The target is a bacterial methylated-DNA--protein-cysteine methyltransferase, a DNA repair protein.

Target sequence: MNYYQYQTVLGLLTICEENDAVIAINVGHYSENKGEKRESELIRRTYKQFVEYLDGKRKVFDLPLSLKGTDFQKQVWQALRDIPYGETRSYKQIAVAIGNPKAVRAVGMANNRNPLLIVVPCHRVIGTDGKMVGYAAGMDKKEFLLRLEGSLL

Starting nanobody: EVQLVESGGGVVQPGGSLRLSCAASGFTEPAKVMYWYRQAAGIERELIAYIVIYGLTWYVDSVKGRFTISRDNSENTMYLQMNSLRAEDTGLYYCARNKNPNSLRVLPEEELPHWGQGTLVTVSS

The two are predicted to dock like this:
Amino acid sequence: MNYYQYQTVLGLLTICEENDAVIAINVGHYSENKGEKRESELIRRTYKQFVEYLDGKRKVFDLPLSLKGTDFQKQVWQALRDIPYGETRSYKQIAVAIGNPKAVRAVGMANNRNPLLIVVPCHRVIGTDGKMVGYAAGMDKKEFLLRLEGSLL
Amino acid sequence: EVQLVESGGGVVQPGGSLRLSCAASGFTEPAKVMYWYRQAAGIERELIAYIVIYGLTWYVDSVKGRFTISRDNSENTMYLQMNSLRAEDTGLYYCARNKNPNSLRVLPEEELPHWGQGTLVTVSS
């Protein structure tokens, strides 16, 4: 496993890759005892796409991903990836999309455990009344991302 | 001609407060990222805070909880409210912004094109 870090407007971004796939993208403090600090070609490519997204030049990511989690978590995260740039969905809409309409609270928990910030767009999921509800990287970052995408005024 | 002008520095006792201002003029539009740096005597300039559009901010650990960065987009002015000042906060304080106003990159010091004279903050008992 390789990881590398970049200072961004969202804070210290950590990108992790393993077996030629991106496995984690996080902001904030990252435990340095997880793998080798090495800026691989895939990590550089991931960061380049991240910069393009922040600059408004990229709306869709083209990266090899490896989502690590339970089968339910992976279903939720795959459904998140279907939310287009500039759009939002409710937690209920995601629960319906994965064929489990009663699992709204569990969808929220899976959404909060998203391993790939922005690339799996959990920031695009909001409450049914349009209110901001929970975000793993912090609510200030969720609001920033939604305004950047033009889905929040 | 483009200009950044820092003001509001002065002499203050430990535990005191100051509010710094950074006025931008001559730019065609406000930058999405603006920065505060400081430089103590004999030391390299240190990034201490930045502010991004839509209210996102960052602080270096040594000032977190004591300093608050803010901006007035309508007046193209950035502020730094400094509370609970310490002797080690003494130095010249500079503001900076991205050369490309639409960039959301946090640029390293060497890529920032303009540095004013700074405003001096002296914290002494």

The site combined a strand and loop of the target (Gln7 to Gly11) with helical surfaces bearing Val51, Leu54, Asp55 and residues from Asp140 to Leu148. Numbering is sequential along each chain and follows no antibody scheme. All structures and outcomes reflect a computational model's reading of the interface, and none was measured in a laboratory.

## Trial 1: Tyr54Trp, Trp58Leu, Arg105Tyr

The starting nanobody served as the current lead. Its Tyr54 lay against target Phe144 and Arg147, Trp58 grazed target Gln7, and Arg105 met target Val51. Swapping all three was predicted to be strongly deleterious. No reliable binding arrangement emerged, and no single swap could be blamed.

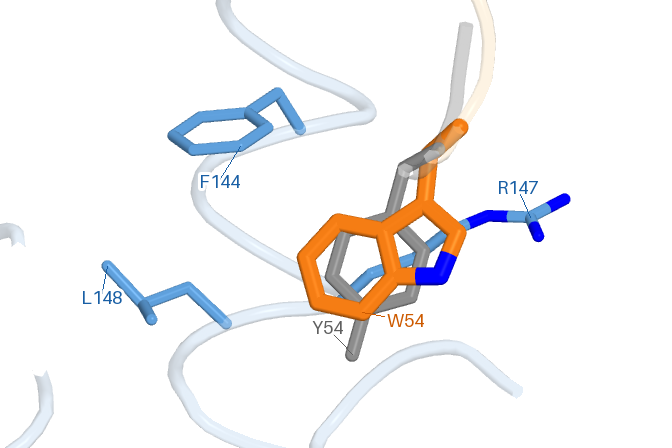
Tyr54Trp, with the old side chain gray, the new one orange, and target Phe144, Arg147 and Leu148 blue. These views use one predicted model apiece and draw its polar contacts as dashes; only those that persist from model to model count as bonds in the text.

## Trial 2: Asn100Asp

Binder Asn100, in CDR3, had no consistent contact with the target. The swap was predicted to be neutral and was not kept. Aspartate found no steady partner either, probably explaining why its charge mattered little.

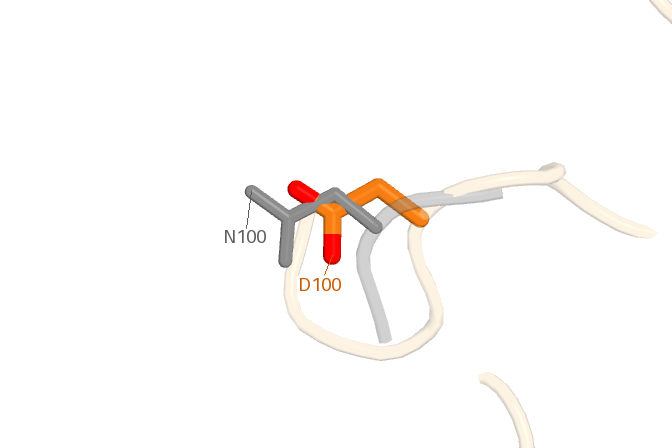
Asn100Asp, with no target residue near enough to draw.

## Trial 3: Tyr50Asn, Leu104Val, Val106Ser

Binder Tyr50 hydrogen-bonded to target Gln7 and the Thr8 backbone and touched Val9. In CDR3, Leu104 contacted target Leu54 and Phe144 and bonded through its backbone to Asp55, while Val106 covered target Thr8 and Val9. The variant was a far poorer predicted binder. It could not be placed with confidence, perhaps because three smaller side chains left too little hydrophobic contact.

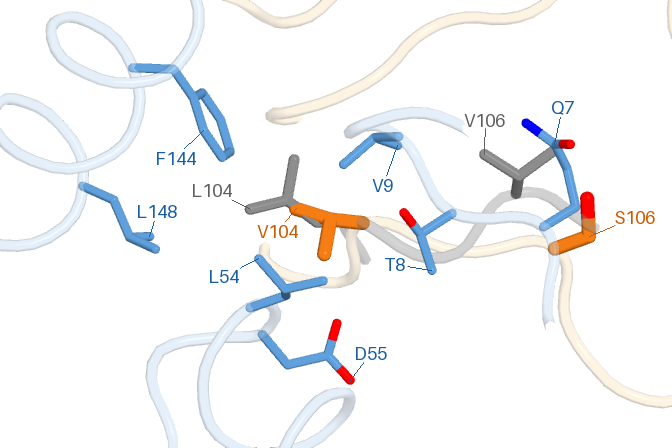
Leu104Val and Val106Ser near target Thr8, Val9, Leu54 and Phe144.

## Trial 4: Tyr54Asp, Trp58Phe, Arg105Val

These swaps again replaced the binder residues facing target Phe144 and Arg147, Gln7, and Val51, respectively. Together they were expected to hurt greatly. The modelled complex was uncertain. A carboxylate beside the target's Phe144 ring may have been costly, although it was not tested alone.

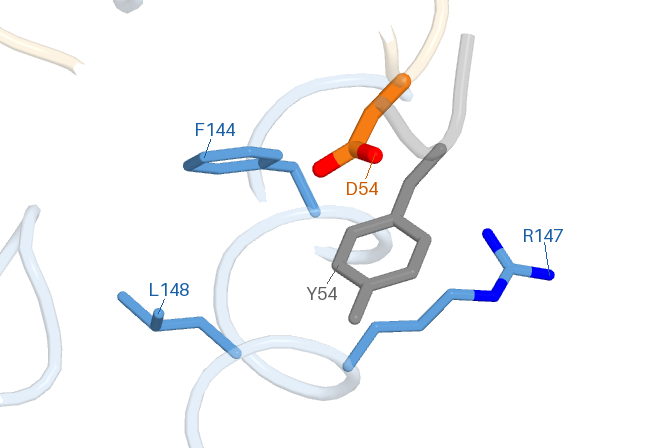
Tyr54Asp beside target Phe144, Arg147 and Leu148.

## Trial 5: Leu56Ala

In the binder's CDR2, Leu56 nestled among target Leu10, Asp140, Lys141 and Phe144. Alanine was predicted to be severely deleterious. No dependable interface remained, suggesting that a methyl group could not bridge the target's loop and helix as leucine had.

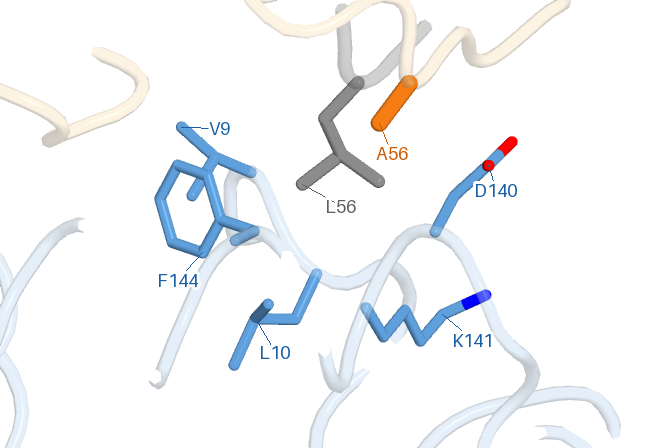
Leu56Ala among target Leu10, Asp140, Lys141 and Phe144.

## Trial 6: Tyr50His, Tyr54Phe, Asn100Asp

Binder Tyr50 engaged target Gln7, Thr8 and Val9, Tyr54 leaned on target Phe144 and Arg147, and Asn100 lacked a steady partner. The combination was a better predicted binder and became the current lead.

His50 preserved the tyrosine's hydrogen bonds and packing, Phe54 retained only target Phe144, and Asp100 stayed unengaged. Binder Trp58 also gained contact with target Gly11. Since Asn100Asp alone had been neutral, the gain probably came from a better fit of one or both CDR2 rings.

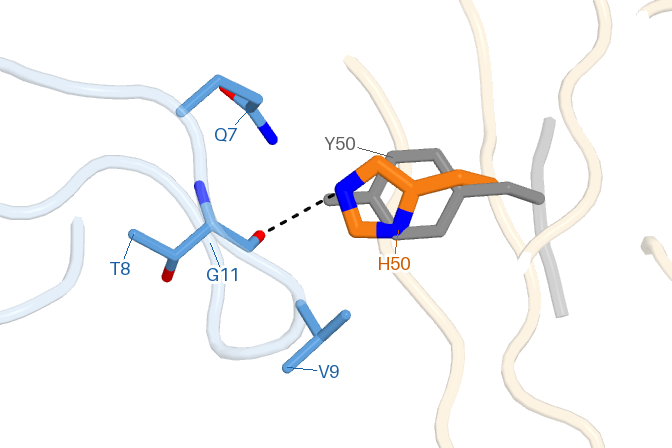
Tyr50His near target Gln7, Thr8, Val9 and Gly11.

## Trial 7: Trp58Asn

Binder Trp58 now rested on target Gln7 and Gly11. Replacing it was expected to hurt. Asn58 hydrogen-bonded to the target backbone at Val9 and Gly11, but binder His50 lost its bond to target Gln7. The new polar contacts apparently did not repay the loss of that bond and of the broad indole surface.

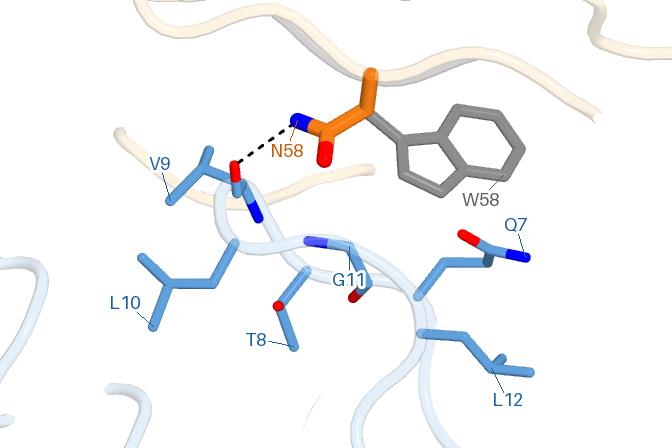
Trp58Asn alongside target Gln7 through Leu12.

## Trial 8: Phe54Ile, Trp58Thr, Val106Gln

In the current lead, Phe54 touched target Phe144, Trp58 met target Gln7 and Gly11, and Val106 lay along target Gln7 to Val9. A much poorer predicted binder resulted from the three swaps, with no convincing placement on the target. Losing two aromatic side chains and adding a longer polar one could each have contributed.

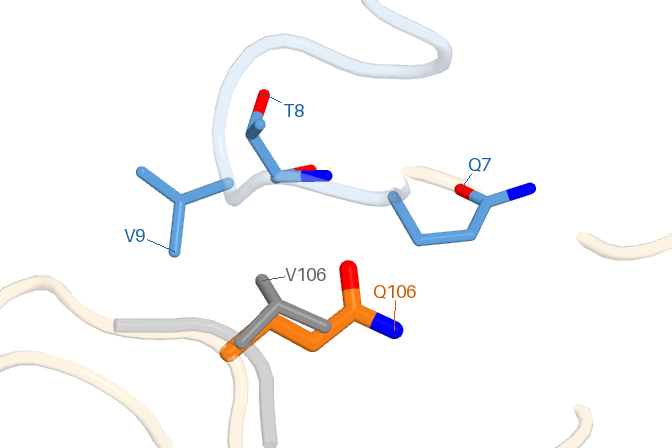
Val106Gln beside target Gln7, Thr8 and Val9.

## Trial 9: Val106Asn

Here binder Val106, which contacted target Gln7, Thr8 and Val9, was changed alone. The swap was predicted to be deleterious. Asn106 touched only Thr8, while binder His50 lost its hydrogen bonds to the target and Trp58 parted from target Gln7. The compact, nonpolar valine may therefore have helped seat CDR2 as well.

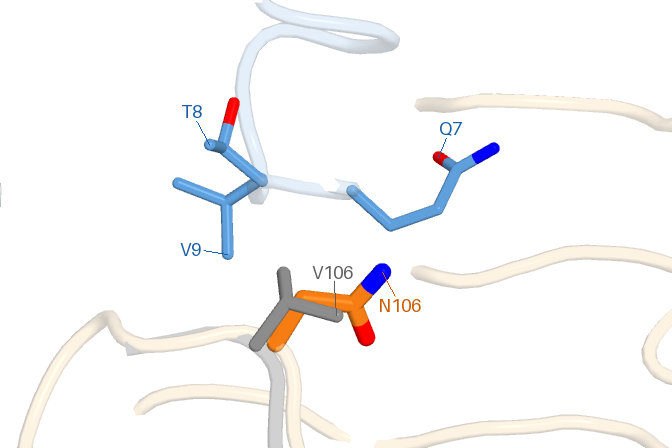
Val106Asn facing target Gln7, Thr8 and Val9.

## Trial 10: Arg105Asn

Arg105, in the binder's CDR3, touched only target Val51. Asparagine was predicted to be beneficial and joined the current lead. It contacted target Val51 and Leu54 and hydrogen-bonded to Asp55 and the Val51 backbone, while binder Val33 in CDR1 reached target Val9. A short amide probably fitted this helix more closely than the long, flexible arginine.

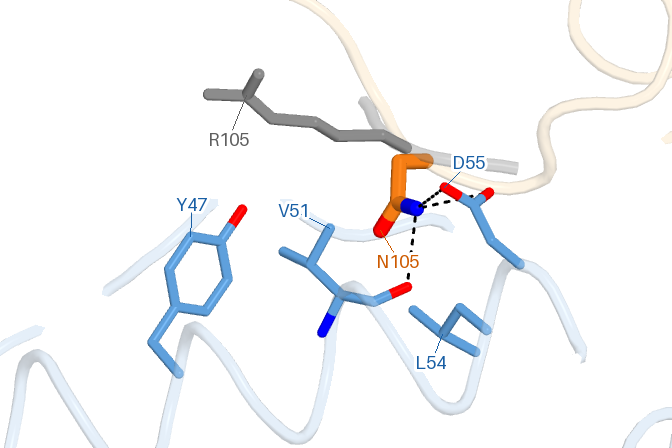
Arg105Asn near target Tyr47, Val51, Leu54 and Asp55.

## Trial 11: His50Tyr, Phe54Asp, Asn105Val

Binder His50 engaged target Gln7 to Val9, Phe54 met target Phe144, and Asn105 contacted target Val51, Leu54 and Asp55. These swaps were expected to hurt badly, and the model settled on no clear complex. Tyr50 had been compatible with the starting interface, so suspicion fell on Asp54 and Val105, a pair shared with trial 4.

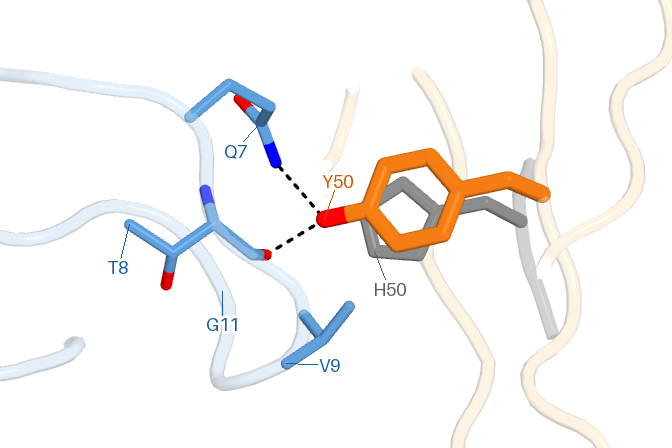
His50Tyr beside target Gln7, Thr8, Val9 and Gly11.

## Trial 12: Leu56Trp, Ser103Arg, Val106Leu

Binder Leu56 sat among target Val9, Leu10, Asp140 and Phe144. Binder Ser103 hydrogen-bonded to target Asp55, and Val106 lined target Gln7 to Val9. Enlarging all three was predicted to be highly deleterious. Crowding was a plausible cause, but there was no trustworthy structure in which to locate it.

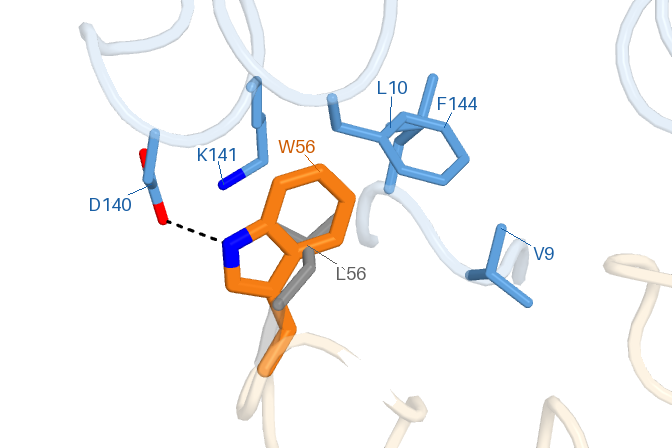
Leu56Trp among target Val9, Leu10, Asp140 and Phe144.

## Trial 13: Val52Leu

Val52, in the binder's CDR2, rested against target Val9. Leucine made the nanobody a poorer predicted binder. It touched target Phe144 instead, while binder Leu56 lost target Leu10 and binder Asn105 lost target Leu54. The extra length may have nudged the two surfaces out of register.

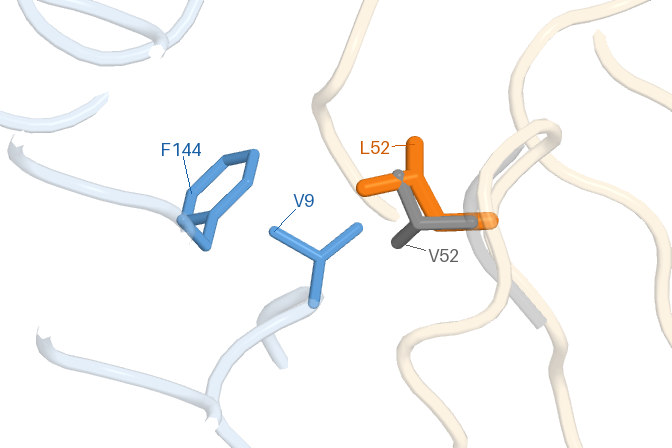
Val52Leu with target Val9 and Phe144.

## Trial 14: Leu56Val

This swap shortened binder Leu56, which spanned target Val9, Leu10, Asp140 and Phe144. It was expected to hurt severely. As with alanine, no credible complex was obtained, implying that hydrophobicity was insufficient without leucine's reach and shape.

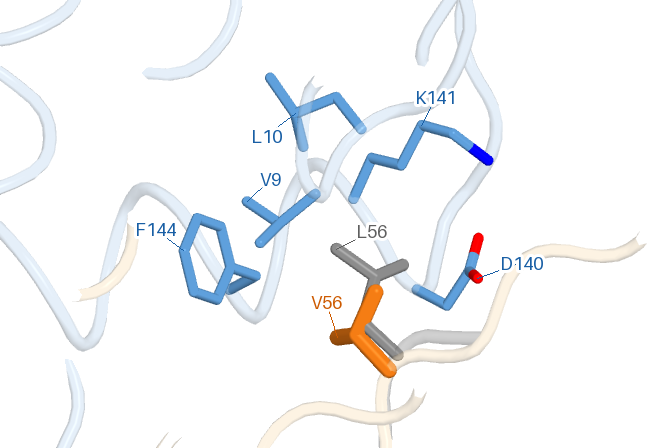
Leu56Val near target Val9, Leu10, Asp140 and Phe144.

## Trial 15: His50Met

Binder His50 touched target Gln7 and Val9 and hydrogen-bonded to Gln7 and the Thr8 backbone. Methionine was expected to help and was carried forward. It lay on target Val9 without those bonds, and binder Phe54 gained target Arg147 and Leu148. Meanwhile, binder Leu56 lost target Leu10, and Asn105 lost target Leu54 and its bond to the Val51 backbone. A flexible nonpolar side chain may have improved the fit, though these mixed changes did not clearly explain the gain.

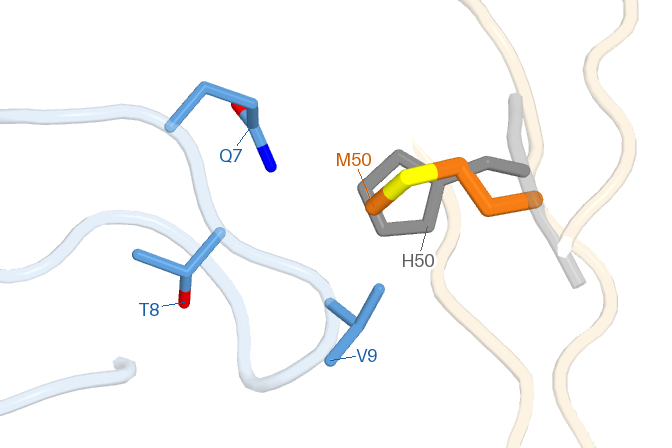
His50Met beside target Gln7, Thr8 and Val9.

## Final design

The overall best design came from trial 15 and carried Tyr50Met, Tyr54Phe, Asn100Asp and Arg105Asn. It was a far better predicted binder than the start, with a confidently modelled interface.

Final nanobody: EVQLVESGGGVVQPGGSLRLSCAASGFTEPAKVMYWYRQAAGIERELIAMIVIFGLTWYVDSVKGRFTISRDNSENTMYLQMNSLRAEDTGLYYCARNKDPNSLNVLPEEELPHWGQGTLVTVSS

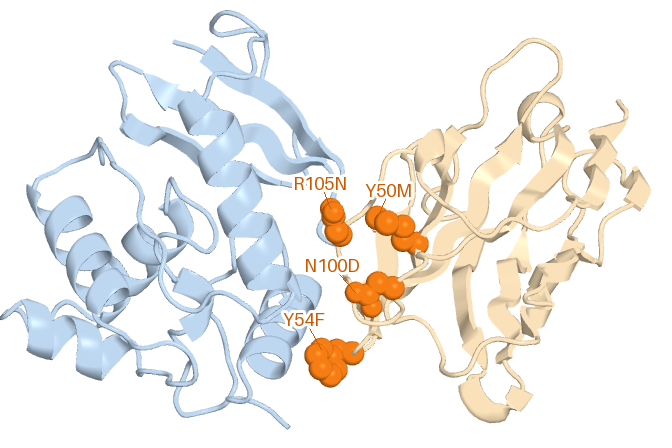
The final complex, with the target pale blue, the binder pale orange and side chains differing from the start as orange spheres.

## What the target wants

The predictions favored a closely fitted, largely hydrophobic surface over target Val9 and Phe144. In the binder's CDR2, this meant methionine at 50, a small valine at 52, leucine at 56 and the broad tryptophan at 58. Phenylalanine suited position 54, although it was never tested alone. In CDR3, Leu104 linked target Leu54 and Phe144, asparagine was preferred to arginine at 105 beside target Val51, and nonpolar Val106 covered target Gln7 to Val9.

The predictions disfavored shortening binder Leu56 most strongly among the single swaps, followed by lengthening Val52 or placing asparagine at 58 or 106. Aspartate at binder position 54 appeared only in combinations that fared very poorly. Along the target's strand and loop, well-fitted nonpolar contact seemed to matter more than added hydrogen bonds.